Engineer: The target is an archaeal EMAP domain protein, or possibly one domain of it: MDLRVGRVETAEGIDDADDLARLEVDIGVETRQIVAGIKQLHDLDAVEGQKIVVVANLEQTELFGYKSNGMVLAAGDQADLLTTHEDAKPGERVR

The starting design is a 64-residue minibinder: STVFAALLAAYNGKRDKVTVFGANPDVTFTAEVKSYDPETNTFELKLYDKDGEAYEVLVKVRPQ

Folding the sequences together gives this model.
């Protein structure tokens, strides 16, 4: 898989969905909209600015009318977000 | 959380692998725990995808 470092620029709950948020994620070469099931599990304001791990080579999908161009990796039933060391920059491949 | 207990058990040698998910349940990884920092509650993981490709990541486990 193509795993990339991303930085969350914005995170907003999707009003019509119980569990979904839409994120704008800087992956270096571009910013992508990604839909993630973290609305009820995170303070979305606190997610903004965080470095995350993005699966960057998935087919585009659509959830609740929003396009999703990737997937954010999380662990466990609390969706703890995977991240990278502080010196990794948005768009770098996770190795 | 249950993921915290699983990662700690793996770190202590009581468990070999832990399953990690993306938002899509069809995208899964297994994790090997490389280190644990109790001051930050942060695990350093080596993830393996289904093709066996490896990736180094961190997870900070939040309190419930």
């Amino acid at each position: 898989m193509d795993l990339r470092v991303g930085r969350v620029e914005t995170a907003e709950g999707i009003d019509d969905a119980d569990d979904l948020a839409r994120l704008e994620v800087d992956i270096g070469v571009e910013t992508r909209q990604i839909v993630a099931g973290i609305k009820q599990l995170h303070d979305l304001d606190a997610v903004e600015g965080q470095k995350i791990v993005v699966v960057a080579n998935l087919e585009q999908t659509e959830l609740f009318g929003y396009k999703s161009n990737g997937m954010v990796l999380a662990a466990g039933d609390q969706a703890d977000l995977l991240t990278t060391h502080e010196d990794a920059k948005p768009g770098e491949r996770v190795r | 959380s249950t993921v915290f207990a699983a990662l700690l058990a793996a770190y202590n040698g009581k468990r070999d692998k832990v399953t990690v998910f993306g938002a899509n349940p069809d995208v899964t990884f297994t994790a090997e725990v490389k280190s644990y920092d109790p001051e930050t509650n942060t695990f350093e993981l080596k993830l393996y995808d289904k093709d066996g490709e490896a990736y180094e990541v961190l997870v900070k486990v939040r309190p419930q």

How does it sit?

Analyst: Everything here, structures and binding outcomes alike, is computed rather than measured. The binder's fourth strand runs along the target, with E56 and L58 making backbone hydrogen bonds to target R95 and T83. Binder F29 and Y55 lie against target M1 and L3, while binder R62 forms a salt bridge with target D80.

Engineer: What about A10V with K46R? Neither binder residue, in the helix and third strand respectively, keeps in contact with the target.

Analyst: The pair is predicted to weaken binding greatly, and the variant has no reliable placement on the target. Contacts don't explain this, though a branched valine might disturb the helix.

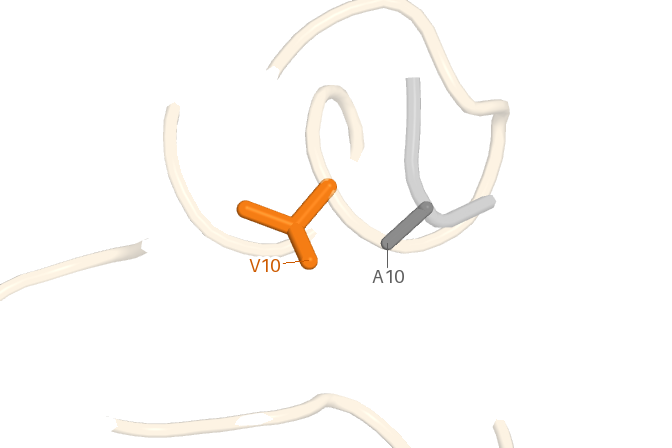
A10V, with no target residue near enough to draw; close-ups show old side chains gray, new ones orange and target residues blue. Dashes in these pictures mark polar contacts in a single prediction; the text counts only contacts that most of the models share.

Engineer: And E56A? This glutamate rests against target R95 and bonds to it backbone to backbone.

Analyst: Predicted binding is essentially unchanged, so the starting design stays the current lead. Alanine only grazes target V94 and R95, and the backbone bond is gone, suggesting that this contact contributes little.

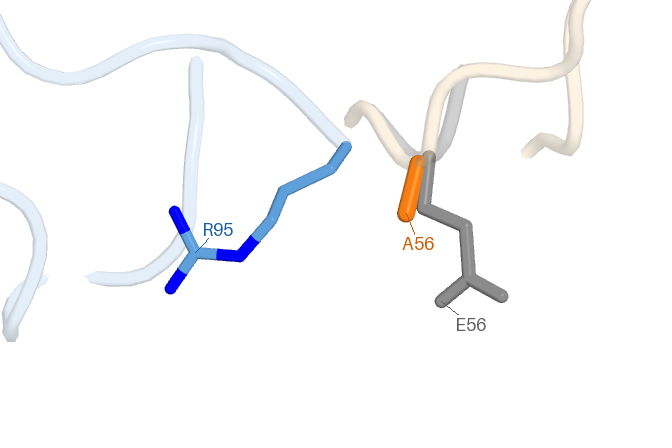
E56A beside target R95.

Engineer: Take V27M with V61Y, both in loops. V27 touches target M1 and M71, and V61 just brushes target D80.

Analyst: Together they are predicted to weaken binding. Methionine adds a contact with target V55, and tyrosine hydrogen-bonds to D80. However, binder F29 loses target L3, and binder D49 loses its bond to M1. The larger side chains may unsettle their neighbours.

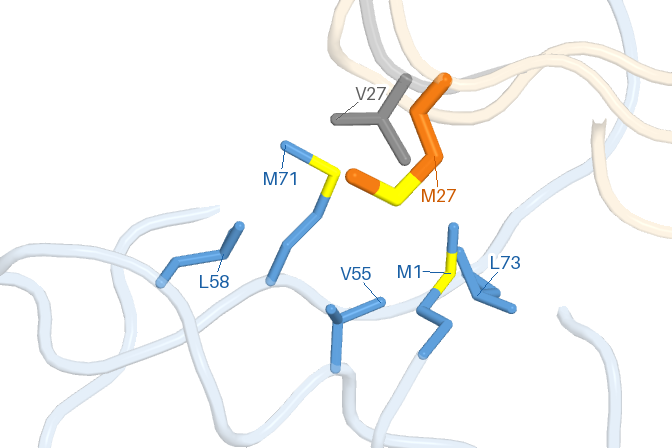
V27M with target M1, V55, L58, M71 and L73.

Engineer: How do V3L, P25G and K46R fare? V3, in the helix, sits against target A75 and G76; the other two have no lasting target contact.

Analyst: This variant is predicted to strengthen binding and becomes the current lead. Leucine covers the same target residues, and the other positions still contribute no contacts. A better fit or a more flexible loop could help, but no swap can take sole credit. K46R is evidently tolerable here, which points toward A10V in the earlier loss.

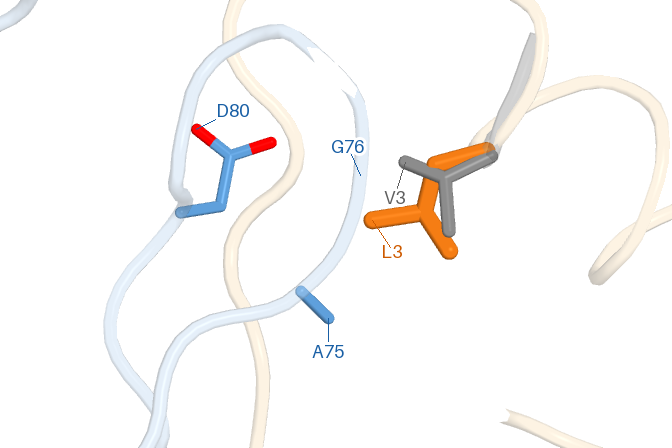
V3L with target A75, G76 and D80.

Engineer: What does L58I do? Besides its backbone bond to target T83, this leucine lies across T83, T84 and H85.

Analyst: Small as it looks, the swap is predicted to weaken binding sharply. Isoleucine keeps only H85, and nearby binder Y55 and V59 lose contacts with target V94 and D80. Branching next to the backbone probably spoils the strand's close fit.

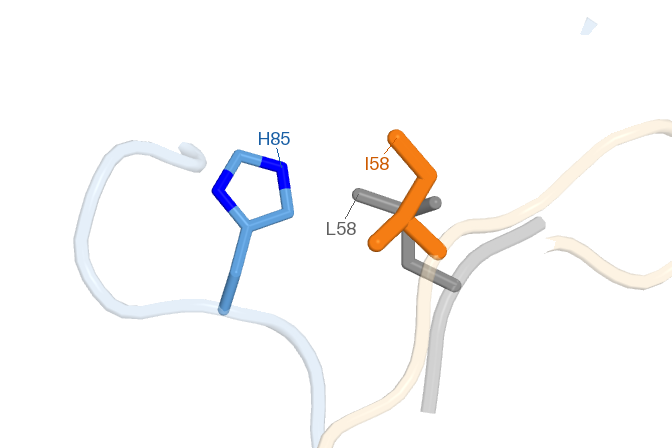
L58I near target H85, with the old binder laid onto the new pose.

Engineer: And A54S, at a fourth-strand position with no regular target contact?

Analyst: Serine is predicted to strengthen binding, and the current lead now includes it. It only skims target R95, while binder E56 stops resting against that residue. Contacts offer no clear explanation, although serine may suit an exposed strand better than alanine.

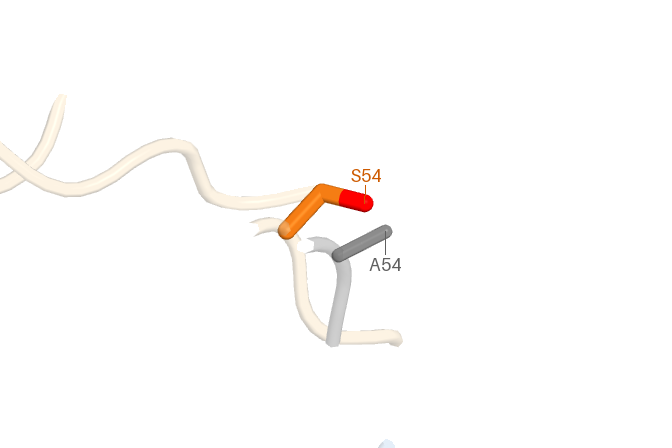
A54S, with no target residue close enough to draw.

Engineer: Consider Y55H. The tyrosine hydrogen-bonds to the backbone of target M1 and leans on target L3 and V94.

Analyst: That is predicted to weaken binding substantially. Histidine still touches L3 and bonds to the backbone of V94, but the bond to M1 disappears. The smaller, more polar ring probably cannot both cover this hydrophobic patch and reach M1.

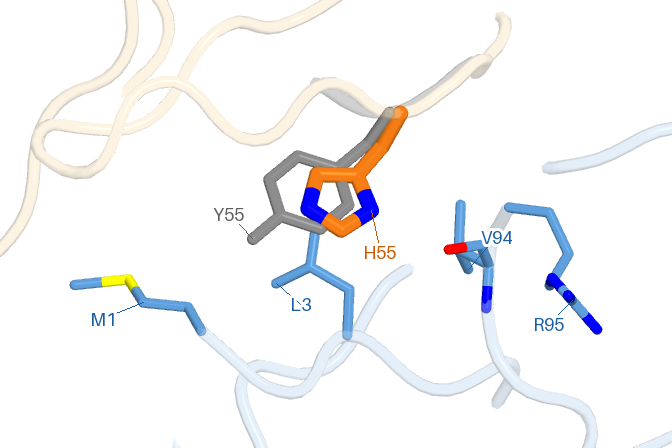
Y55H with target M1, L3, V94 and R95.

Engineer: What about F29Y with Y55K? Second-strand F29 contacts target M1, L3 and L73, sharing a patch with Y55.

Analyst: Here the swaps are predicted to weaken binding by a wide margin. Y29 keeps those contacts and adds target V55. K55 touches M1, V94 and R95, but gives up L3 and the M1 hydrogen bond, and brings positive charge near target R93. Losing the tyrosine and adding repulsion are plausible causes, though F29Y may contribute.

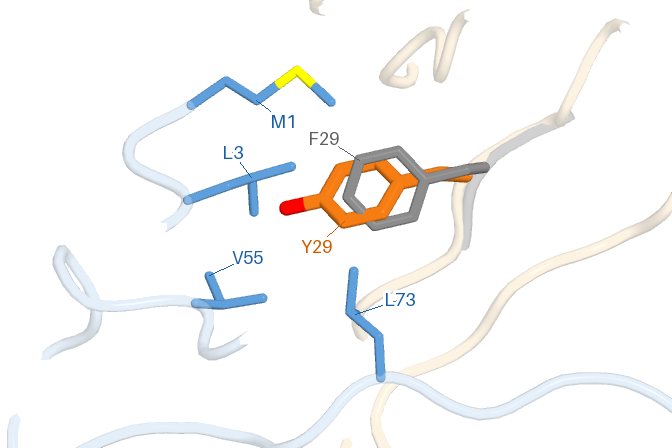
F29Y with target M1, L3, V55 and L73.

Engineer: Suppose Y55R comes with V20Q. In the current lead, first-strand V20 touches target L82.

Analyst: The combination is predicted to weaken binding severely, leaving no trustworthy bound arrangement. Arginine might be repelled by target R93 and R95, while glutamine puts a polar group against a leucine. Either could be responsible.

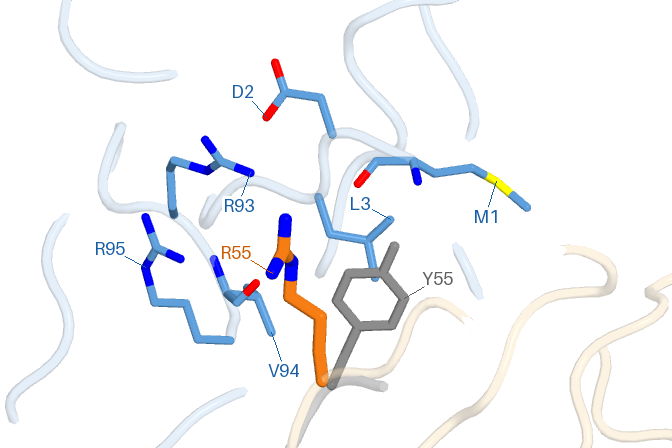
Y55R with target M1, L3, R93, V94 and R95, the variant laid onto the earlier design's pose.

Engineer: How about A23Y and E44Q? In the current lead, loop residue A23 touches target V72 and makes backbone bonds to it and to target G37. Third-strand E44 grazes target H85.

Analyst: They are predicted to weaken binding. Tyrosine reaches target G37, L41, A74 and A79 but forfeits the backbone bonds, and Q44 drifts out of contact. The bulky ring may hold the loop away from its partners.

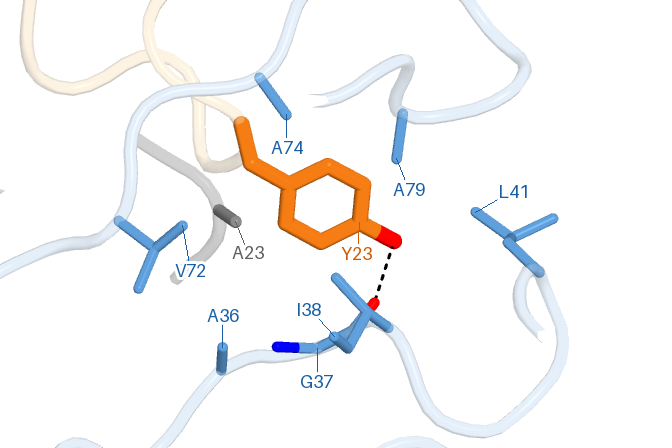
A23Y with target G37, L41, V72, A74 and A79.

Engineer: And F21S with E56D? First-strand F21 bonds to the backbone of target A74 and covers A74, A75 and G76. E56 has its backbone bond to target R95.

Analyst: This pairing is predicted to weaken binding. Aspartate preserves the R95 bond, whereas serine hardly meets the stretch that phenylalanine covers and loses the A74 bond. Since position 56 tolerates alanine, the missing ring is the likelier cause.

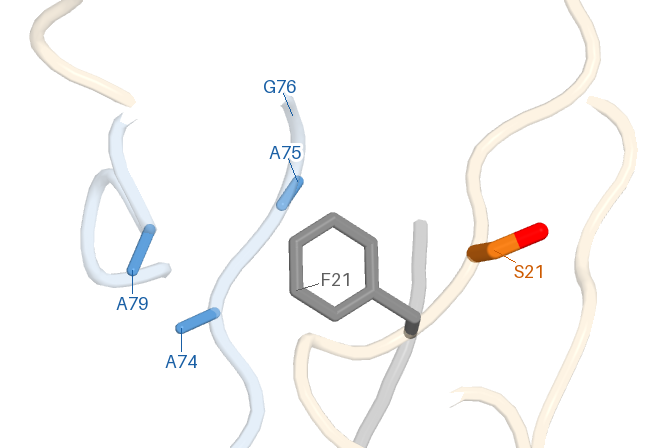
F21S with target A74, A75, G76 and A79.

Engineer: What happens with F29R alone, where phenylalanine meets target M1, L3 and L73?

Analyst: Arginine is predicted to weaken binding drastically, and no dependable pose emerges. Burying a charge among those hydrophobic side chains is probably too costly.

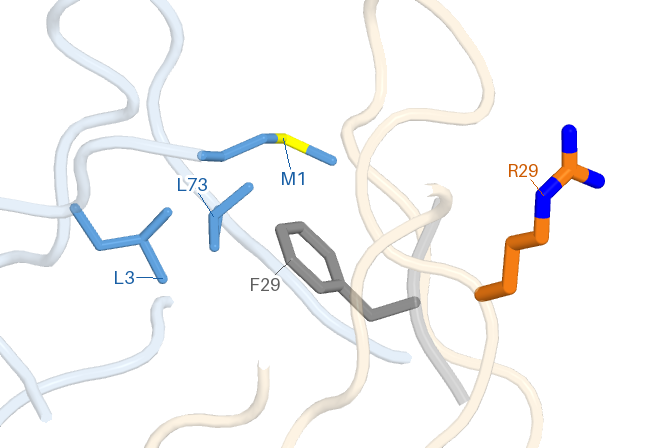
F29R with target M1, L3 and L73, the variant laid onto the earlier design's pose.

Engineer: Take A23G, N24Q and R62Y, all in loops. A23 has its backbone bonds, and N24 now touches target A36 and L63. R62 hydrogen-bonds to target L41, H42 and Q78, alongside its D80 salt bridge.

Analyst: Predicted binding stays about level, and the current lead stands. G23 and Q24 make only glancing contacts, and Y62 has none that persist. Binder F21 gains target A79, but that hardly explains the result. The arginine's network may matter less than it appears to, or the swaps may offset one another.

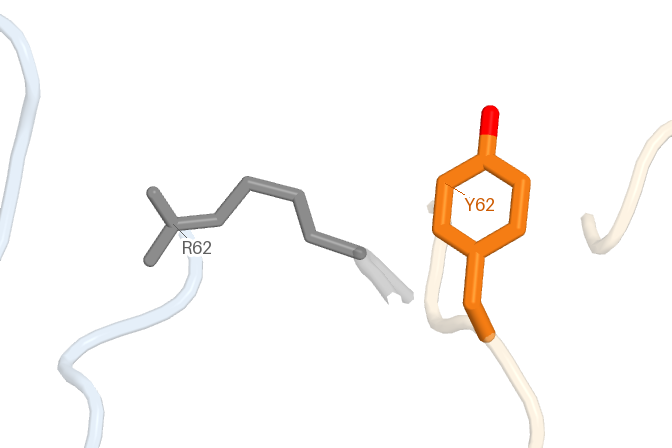
R62Y, with the old binder laid onto the new pose and no target residue near enough to draw.

Engineer: What about F21S, A23V and V61A together? F21 and A23 hold target backbone at A74, G37 and V72, while V61 brushes target D80.

Analyst: The trio is predicted to weaken binding. Serine again makes only faint contact, and A61 still just brushes D80. V23 bonds to A74 instead of G37 and V72, and touches target A79. That suggests the loop slips when the neighbouring ring is missing.

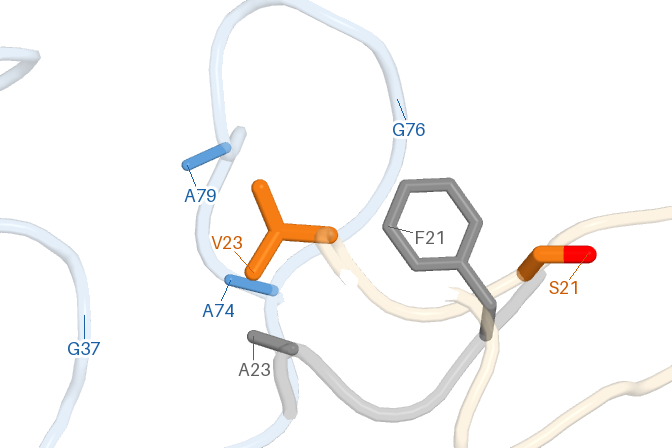
A23V and F21S with target G37, A74, G76 and A79, the old binder laid onto the new pose.

Engineer: And A23V with S35A? A23 bonds to target G37 and V72, and second-strand S35 stays clear of the target.

Analyst: This variant is predicted to strengthen binding, making it the current lead. V23 keeps the V72 bond and nestles against target A36 and G37. Binder N24 now bonds to G37's backbone, and F21 reaches target A79. With F21 present, valine may fill the space without displacing the loop, though A35, still out of contact, could also contribute.

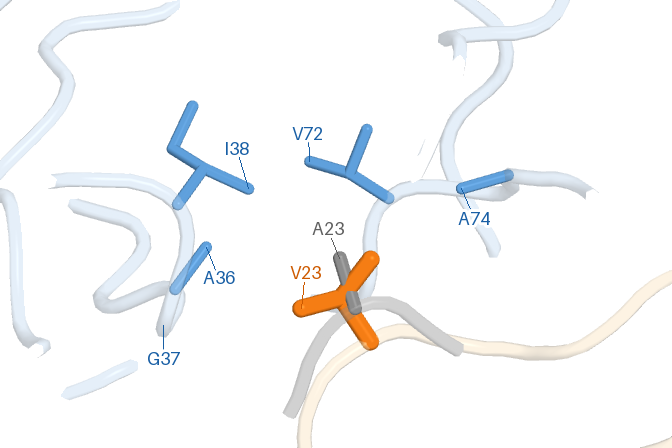
A23V with target A36, G37, I38, V72 and A74.

Engineer: How do V20A, G22A and R62K fare? V20 now touches target L73 and L82, neighbouring G22 skims target M71 through L73, and R62 has its polar network around target D80.

Analyst: They are predicted to weaken binding heavily. Lysine retains the salt bridge and the bonds to target L41 and Q78, though it loses H42. A20 loses its contacts, A22 bonds to the backbone of target G76, and binder F21 loses its A74 bond. A shifted first strand seems a likelier cause than the lysine.

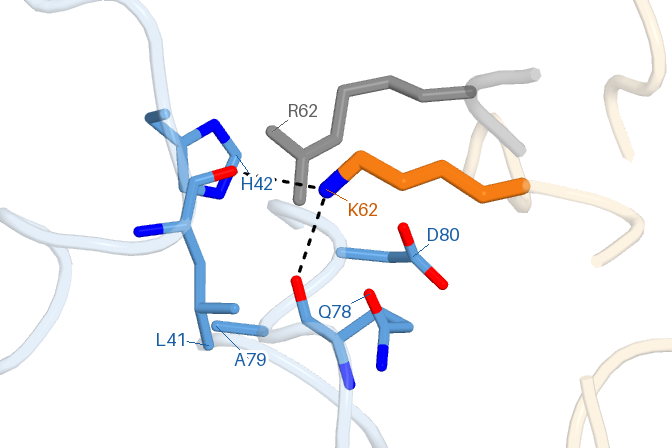
R62K with target L41, H42, Q78, A79 and D80.

Engineer: Which design comes out best overall?

Analyst: The one carrying V3L, A23V, P25G, S35A, K46R and A54S, which has a confidently modelled interface and is predicted to bind far more strongly than the start: STLFAALLAAYNGKRDKVTVFGVNGDVTFTAEVKAYDPETNTFELRLYDKDGESYEVLVKVRPQ

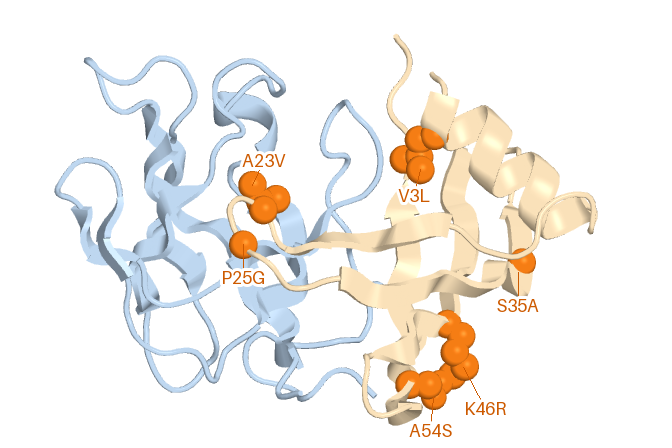
The final complex, with the target pale blue, the binder pale orange and side chains that differ from the start as orange spheres.

Engineer: So what does this target want from a binder?

Analyst: The predictions favor aromatic cover for the target's hydrophobic patch around M1, L3, L73 and V94, supplied by binder F29 and Y55, with the tyrosine also bonding to M1's backbone. They favor leucine at binder position 58, where the strand pairs with target T83.

Evidence from combined swaps also supports valine at 20 against target L73 and L82, glycine at 22, phenylalanine at 21 over target A74 and A75, and a modest hydrophobic side chain at 23 that preserves the backbone bond to target V72. Position 56 looks permissive, and R62 may be replaceable despite its polar contacts.

The predictions argue against positive charge at 29 or 55, histidine at 55 and isoleucine at 58. More tentatively, they argue against shrinking 20 or 21 and putting a bulky ring at 23. Extra contacts seem to offer little when they disturb the backbone pairing or uncover the hydrophobic patch.